# Designing a nanobody against a multiubiquitin domain-containing protein

Target, a multiubiquitin domain-containing protein from Actinomycetota (possibly a single domain of it): MAIESQAVPATREKDKEYAIVVNAQSFTVTTREVTFGQIVKLAFGAEVDDPDKTFTITYRKSDDARHDGTLVEGGTVKVKNGTVFNVTSTTRS

Starting nanobody, numbered sequentially rather than by an antibody scheme: QVQLQESGGGSVQAGGSLKLSCAASGRTFSELDIGWFRQAPGQDREFVATIFSNGVTMYADSVKGRFTISRDNAKNTGYLQMNSLKPEDTAVYYCAAETEGRGGRLEGYDYWGQGTQVTVSS

Predicted structure:
Amino acid sequence: MAIESQAVPATREKDKEYAIVVNAQSFTVTTREVTFGQIVKLAFGAEVDDPDKTFTITYRKSDDARHDGTLVEGGTVKVKNGTVFNVTSTTRS
Amino acid sequence: QVQLQESGGGSVQAGGSLKLSCAASGRTFSELDIGWFRQAPGQDREFVATIFSNGVTMYADSVKGRFTISRDNAKNTGYLQMNSLKPEDTAVYYCAAETEGRGGRLEGYDYWGQGTQVTVSS
């Protein structure tokens, strides 16, 4: 008798999307764990190639047991909405 | 070696939609991470979206909710569905690909297509 169909709510399952910040720019990622290379690509992947650069990544408000820290090559960070990364490039000479 | 070929660019009015394709050859596509970048005349190349070999996606905030990246490993093709297009989306769009292996290098993407023009008129 009553129509079971209702107006579609805006609610969706959001557990797989995370809003993060990299160098003051916002990104949406569909993984809980992000790698060093992924974060460098978000920060600098569009820039002209510079083989002399190296990168340092720090993070805050992560979902790791250590909420803040440094993301090193080969490592991952568990993110949540609001996790912040800062990526610094350094030219070696 | 990987070769990438973009298609699907063109002209559309603001509010319109386009779907870009990136056909890859020369290597197992399912192992590649695929990215889309864009460059307007006189501007720096800008990250748009990436889809990793495991299906994880990442988007620049400026396109989130309007653009959708996807891949079809059976067809060795990546896609960028662009909805609600704005004049500021006008650019040459480049497909890029890489294999995960050397994190931390600026050039993260080893292979690039030739680009396809997208023009959005008001």
């Amino acid at each position: 008798m009553a129509i079971e169909s209702q107006a579609v709510p805006a609610t969706r399952e959001k557990d797989k999307e995370y809003a993060i910040v990299v160098n003051a720019q916002s990104f949406t990622v569909t993984t809980r764990e992000v790698t060093f290379g992924q974060i460098v690509k978000l920060a600098f992947g569009a820039e002209v190639d510079d083989p002399d650069k190296t990168f340092t990544i720090t993070y805050r408000k992560s979902d790791d047991a250590r909420h803040d820290g440094t993301l090193v090559e080969g490592g991952t960070v568990k993110v949540k909405n609001g996790t912040v990364f800062n990526v610094t490039s350094t030219t070696r000479s | 070696q990987v070769q990438l070929q973009e298609s699907g660019g063109g002209s559309v009015q603001a509010g319109g939609s386009l779907k870009l394709s990136c056909a890859a050859s020369g290597r197992t596509f399912s192992e590649l991470d695929i990215g889309w970048f864009r460059q307007a005349p006189g501007q720096d190349r800008e990250f748009v979206a990436t889809i990793f070999s495991n299906g994880v996606t990442m988007y620049a905030d400026s396109v989130k909710g309007r653009f959708t990246i996807s891949r079809d490993n059976a067809k060795n093709t990546g896609y960028l569905q662009m909805n609600s297009l704005k004049p500021e989306d006008t650019a040459v769009y480049y497909c890029a690909a890489e294999t995960e292996g050397r994190g931390g290098r600026l050039e993260g993407y080893d292979y690039w297509g030739q680009g396809t023009q997208v023009t959005v008129s008001s």

Every structure and outcome here comes from computation, with no experimental measurement behind it.

## 1. G104->Y

Binder G104, in CDR3, only grazes target F36, F55 and E73. What happens when G104->Y puts an aromatic ring there?

The variant ranks lower than the starting design, which remains the running best. The model cannot place it reliably on the target. Glycine allows backbone shapes that other residues resist, and the loop may depend on that freedom.

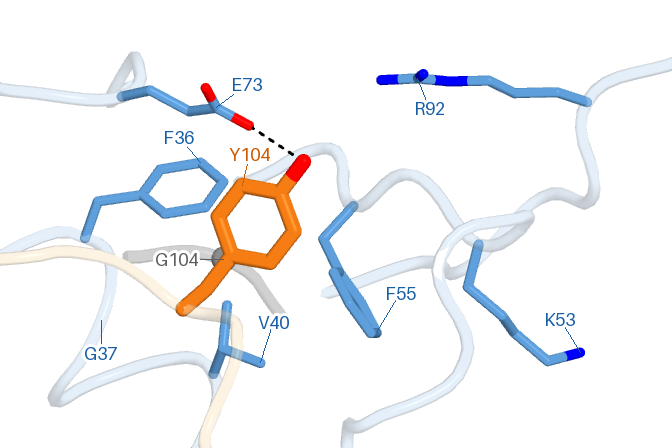
G104->Y near target F36, F55 and E73, with the old side chain gray, the new one orange and target residues blue. Here and below, any dashes link polar atoms that lie close in one sampled model; only those that persist from model to model count as bonds in the text.

## 2. T57->M

In CDR2, binder T57 hydrogen-bonds to target T30 through both backbone and side chain. How does the longer, nonpolar side chain of T57->M fare?

It is strongly favored by the calculation and joins the running best. M57 keeps the backbone hydrogen bonds and lies against target T30 in place of the side-chain bond. Nonpolar contact, perhaps with the threonine methyl group, seems worth more here than a hydrogen bond that water could also supply.

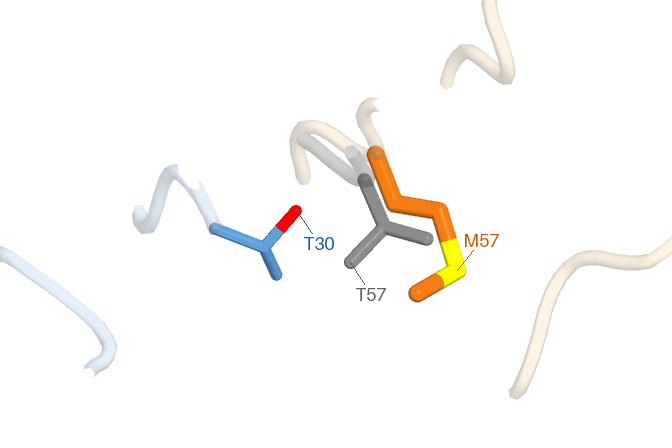
T57->M beside target T30.

## 3. R105->T

In the running best, binder R105 of CDR3 makes no consistent contact with the target. Does R105->T, which shortens it and removes its charge, matter?

The change is predicted to be harmless but brings no gain, so R105 stays. T105 also fails to engage the target, suggesting that the position contributes little in this design.

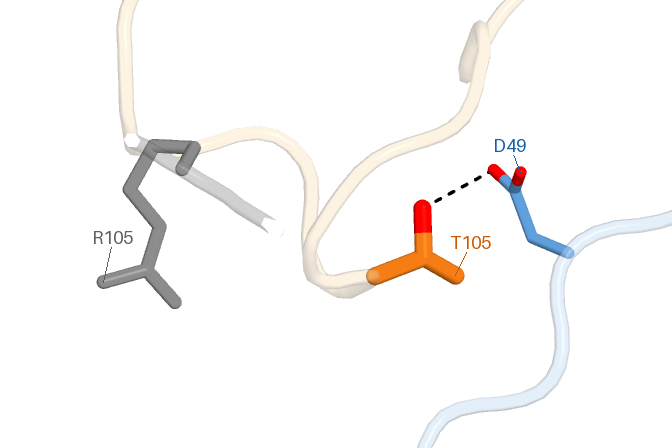
R105->T near target D49, with the designs superimposed.

## 4. Y59->D and G108->W

Binder Y59 pairs backbone to backbone with target T28, while the backbone of binder G108 hydrogen-bonds to target D49. What comes of combining Y59->D and G108->W?

The pair is predicted to be severely damaging, and neither is kept. No dependable binding arrangement emerges. Aspartate may destabilize the strand that meets the target, or tryptophan may be too large for CDR3, but this variant cannot separate the two.

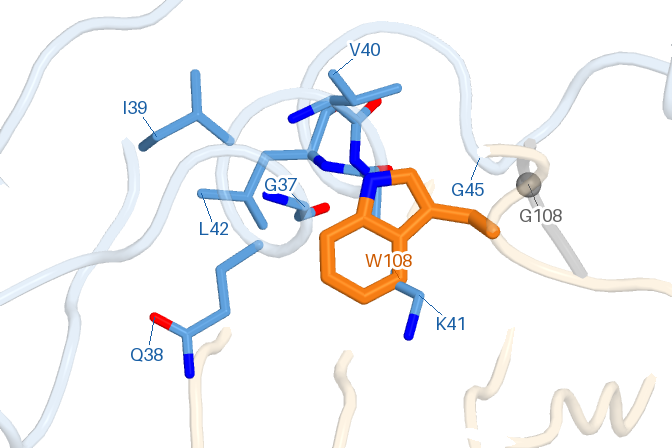
G108->W near target V40, K41 and G45, with the designs superimposed.

## 5. G104->S

Binder G104 has no lasting target contact in the running best. How does a small polar side chain, from G104->S, affect the design?

The variant ranks far lower and is dropped. Its position on the target becomes uncertain. Since even serine has this effect, the likely issue is the loss of glycine's backbone freedom rather than bulk alone.

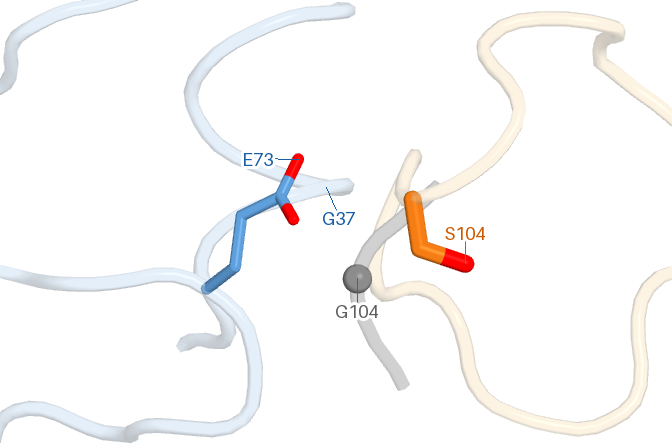
G104->S near target G37 and E73.

## 6. G104->Y

Binder G104 still lacks a regular partner on the target. What does G104->Y do now that the design carries M57?

It underperforms badly in silico, so glycine stays. Again the model finds no convincing complex. A residue can evidently matter without gripping the target, probably by shaping its loop.

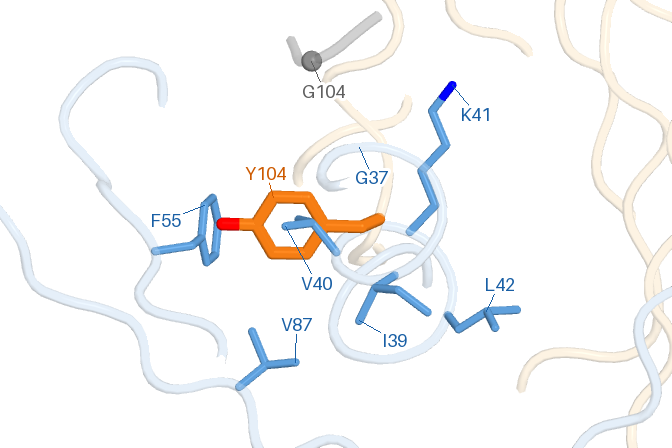
G104->Y near target V40, K41 and F55, with the designs superimposed.

## 7. E107->G

Binder E107, in CDR3, brushes target K41, D49, D50, P51 and F55. What follows when E107->G removes its side chain?

This change is predicted to be helpful and is carried forward. G107 makes only faint contact with target V40, F44, G45 and D49, so new packing hardly explains the gain. More plausibly, removing a negative charge relieves repulsion from target D49 and D50, or glycine lets the loop settle differently.

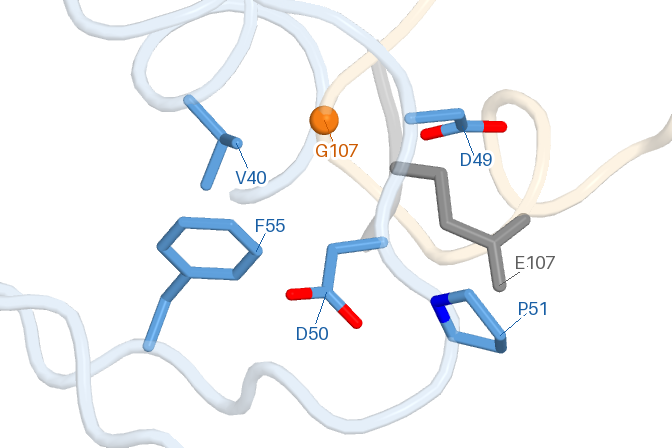
E107->G near target V40, D49, D50, P51 and F55.

## 8. F52->L and G108->L

Binder F52, in CDR2, rests against target Q38 and K41, and binder G108 makes its backbone hydrogen bond to target D49. How do F52->L and G108->L perform together?

The variant outperforms the running best in silico and replaces it, with both leucines kept. L52 retains the contact with target Q38 but leaves K41, while L108 lies against target D49 instead of hydrogen-bonding to it. Binder E100 also gains a salt bridge to target K41. The smaller residue at 52 may free that lysine, and L108 may add useful surface, but neither change can be credited alone.

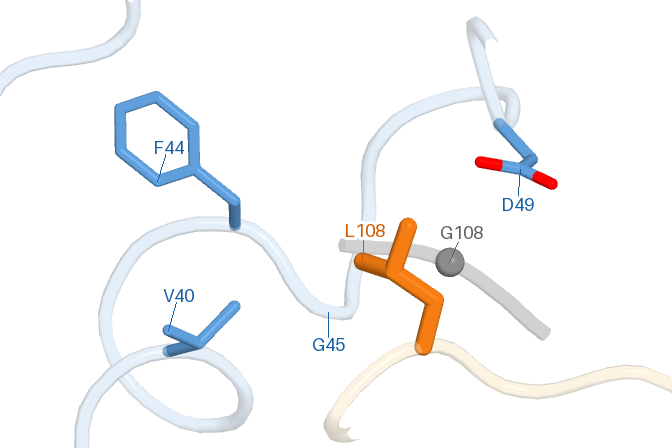
G108->L near target V40, F44, G45 and D49.

## 9. R105->T

Binder R105 now forms a salt bridge with target D49, leans on target P51 and hydrogen-bonds to the backbone of target K53. What does R105->T do in this setting?

The calculation strongly disfavors it, and arginine is retained. T105 holds no target contact, and the binder shifts. Binder L106 reaches target F55, but binder E100 loses its salt bridge to target K41 and binder Y109 leaves target G45.

The same change was tolerated in variant 3, when R105 was idle. The intervening changes appear to have turned it into an anchor, a role for which threonine lacks the reach and charge.

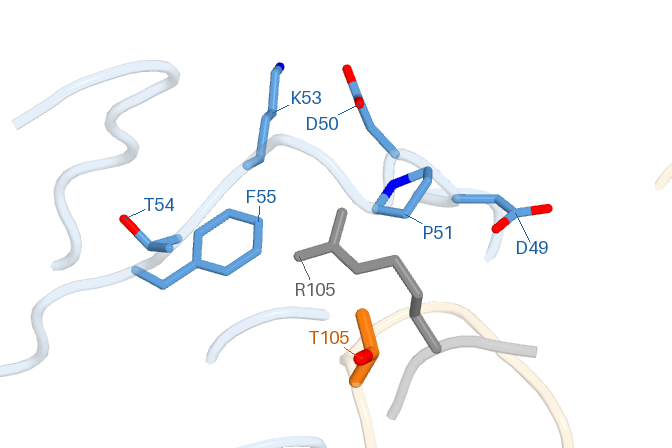
R105->T near target D49, P51 and K53.

## 10. E100->L

Binder E100, in CDR3, has a salt bridge to target K41. What is the effect of E100->L, a nonpolar replacement?

It is predicted to be tolerated, with no real advantage, and the running best is unchanged. L100 does not engage the target. Binder L108 gains contact with target V40, while binder R45 loses a hydrogen bond to the backbone of target A46. The salt bridge seems dispensable, perhaps because binder D33 and E98 are also available to the lysine.

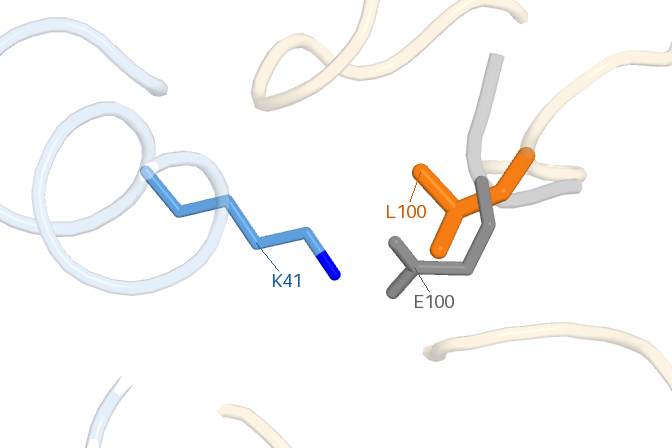
E100->L beside target K41.

## 11. M58->F

Binder M58, in CDR2, nestles against target V29, Q38 and L42. How does this site respond to the aromatic ring of M58->F?

The variant ranks much lower, so methionine remains. The model cannot settle on how it binds. Methionine can bend into the space between the target's strand and helix, where a rigid, broad ring probably does not fit.

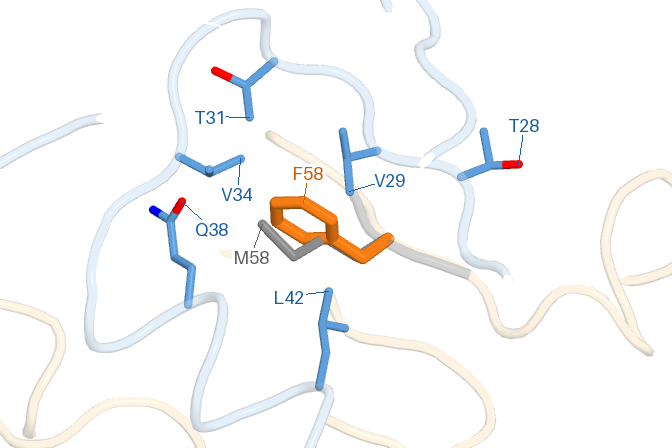
M58->F near target V29, Q38 and L42, with the designs superimposed.

## 12. E100->D

Binder E100 pairs with target K41. What happens when E100->D keeps the charge but shortens the side chain?

The ranking hardly moves, and E100 stays. D100 makes no stable target contact, presumably for lack of reach, and binder R45 again loses its hydrogen bond to target A46. As with leucine, the salt bridge appears to count for little.

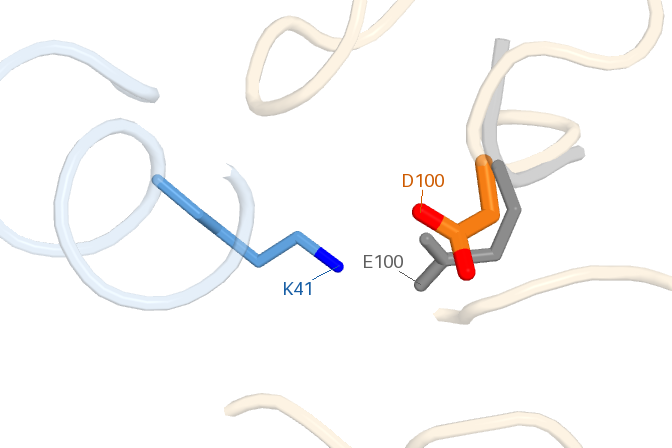
E100->D beside target K41.

## 13. M57->L

Binder M57 lies against target T30 and holds it through backbone hydrogen bonds. How does the branched side chain of M57->L compare?

The swap is predicted to be harmless, though no better, and is not adopted. L57 reproduces the contacts with target T30, although the binder's E100 salt bridge and R45 hydrogen bond disappear. A medium-sized aliphatic side chain seems to be what counts, with no special need for sulfur.

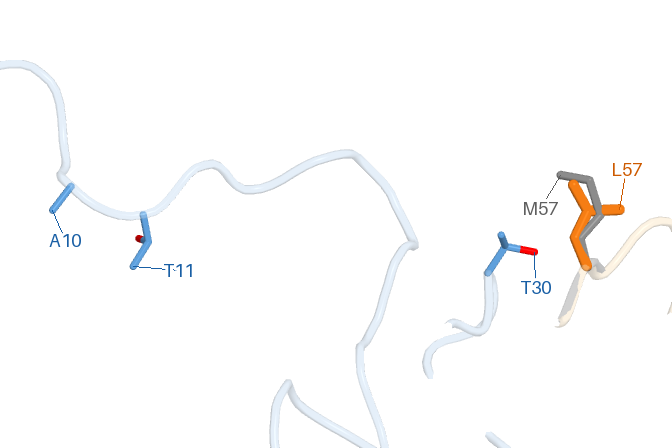
M57->L near target A10, T11 and T30.

## 14. L52->K

Binder L52 sits against target Q38. What does the positive charge of L52->K do here?

It is predicted to be very harmful, and leucine is kept. No trustworthy placement of the binder results. Both phenylalanine and leucine give this spot a nonpolar surface, whereas lysine likely brings a partly buried charge too close to target K41.

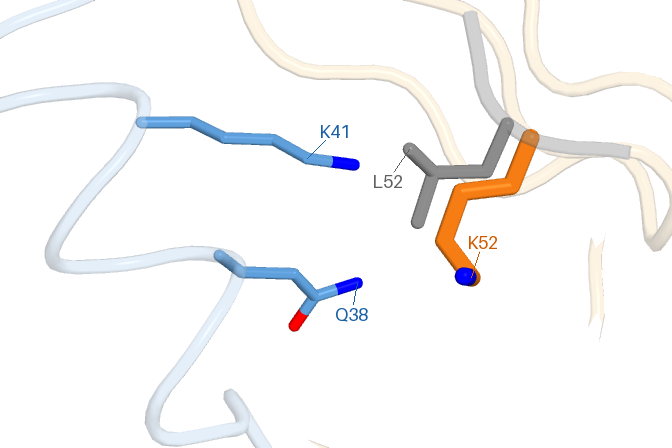
L52->K near target Q38 and K41.

## 15. M57->Y

Binder M57 still meets target T30 with both backbone and side chain. How does the larger ring of M57->Y fare?

This variant is heavily disfavored by the calculation and set aside. The binder adopts a different arrangement, in which Y57 has no persistent target contact. A site that accepts methionine and leucine may be unable to hold a rigid ring while preserving the backbone pairing.

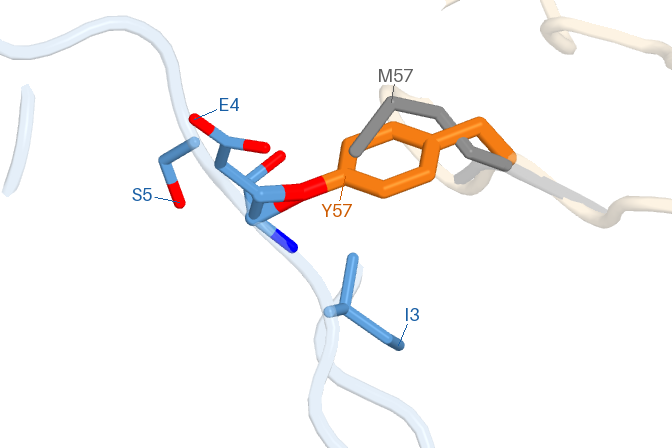
M57->Y near target I3, E4 and S5, with the designs superimposed.

## 16. G55->P

Binder G55, in CDR2, lightly touches target T30. What results when G55->P constrains the backbone there?

The variant ranks far below the running best and is not kept. P55 does press against target T30, but the binder as a whole sits differently. Proline probably distorts the turn that presents binder residues 56 to 59, outweighing the local contact.

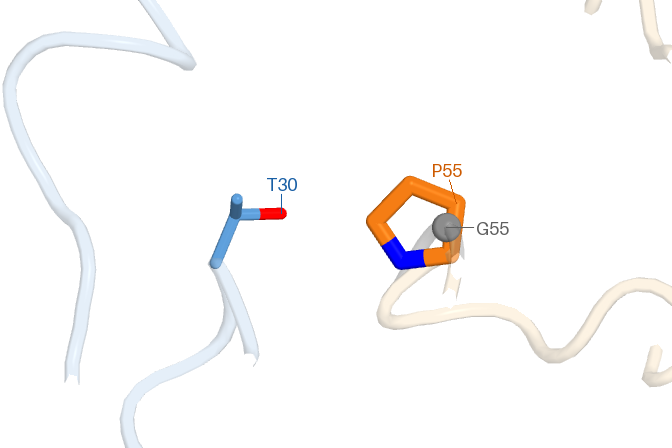
G55->P beside target T30, with the designs superimposed.

## The resulting design

The best design overall is variant 8, carrying T57->M, E107->G, F52->L and G108->L. It ranks far above the start, and its interface is modelled with confidence.

Final sequence: QVQLQESGGGSVQAGGSLKLSCAASGRTFSELDIGWFRQAPGQDREFVATILSNGVMMYADSVKGRFTISRDNAKNTGYLQMNSLKPEDTAVYYCAAETEGRGGRLGLYDYWGQGTQVTVSS

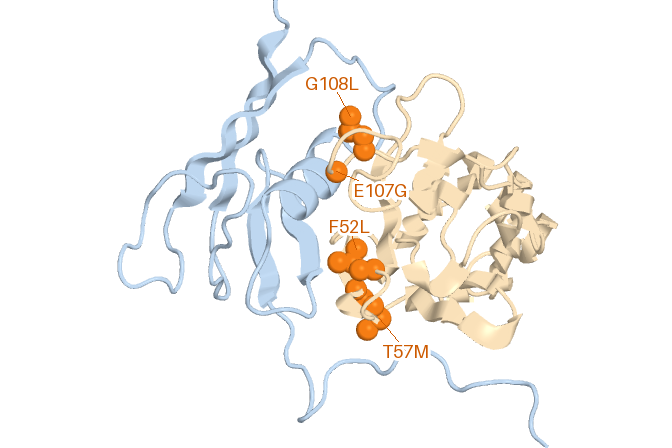
The whole final complex, with the target pale blue, the binder pale orange and side chains that differ from the start as orange spheres.

## What this target wants

The predictions favor a binder whose backbone runs along target S26, T28 and T30, hydrogen-bonding through binder D61, Y59 and M57. Position 57 does best with methionine or leucine, and 58 with flexible methionine against target V29, Q38 and L42. Nonpolar leucine suits position 52, beside target Q38. Framework residues, never varied here, complete the surface: binder F47 meets target F27 and L42, binder F37 meets target G45 and A46, and binder K64 pairs with target E17.

Charge should complement the target. Binder D33, E98 and E100 surround target K41, although E100 is replaceable. At the acidic loop around target D49, the predictions favor arginine at binder 105 once CDR3 brings it within reach, and glycine over glutamate at 107. Leucine at 108 also touches this loop, though its benefit is seen only together with L52.

The calculations argue against tyrosine at binder 57, phenylalanine at 58, lysine at 52, and the combination of D59 with W108. They also favor keeping binder G55 and G104, which hardly contact the target but probably let the loops take the shapes it requires.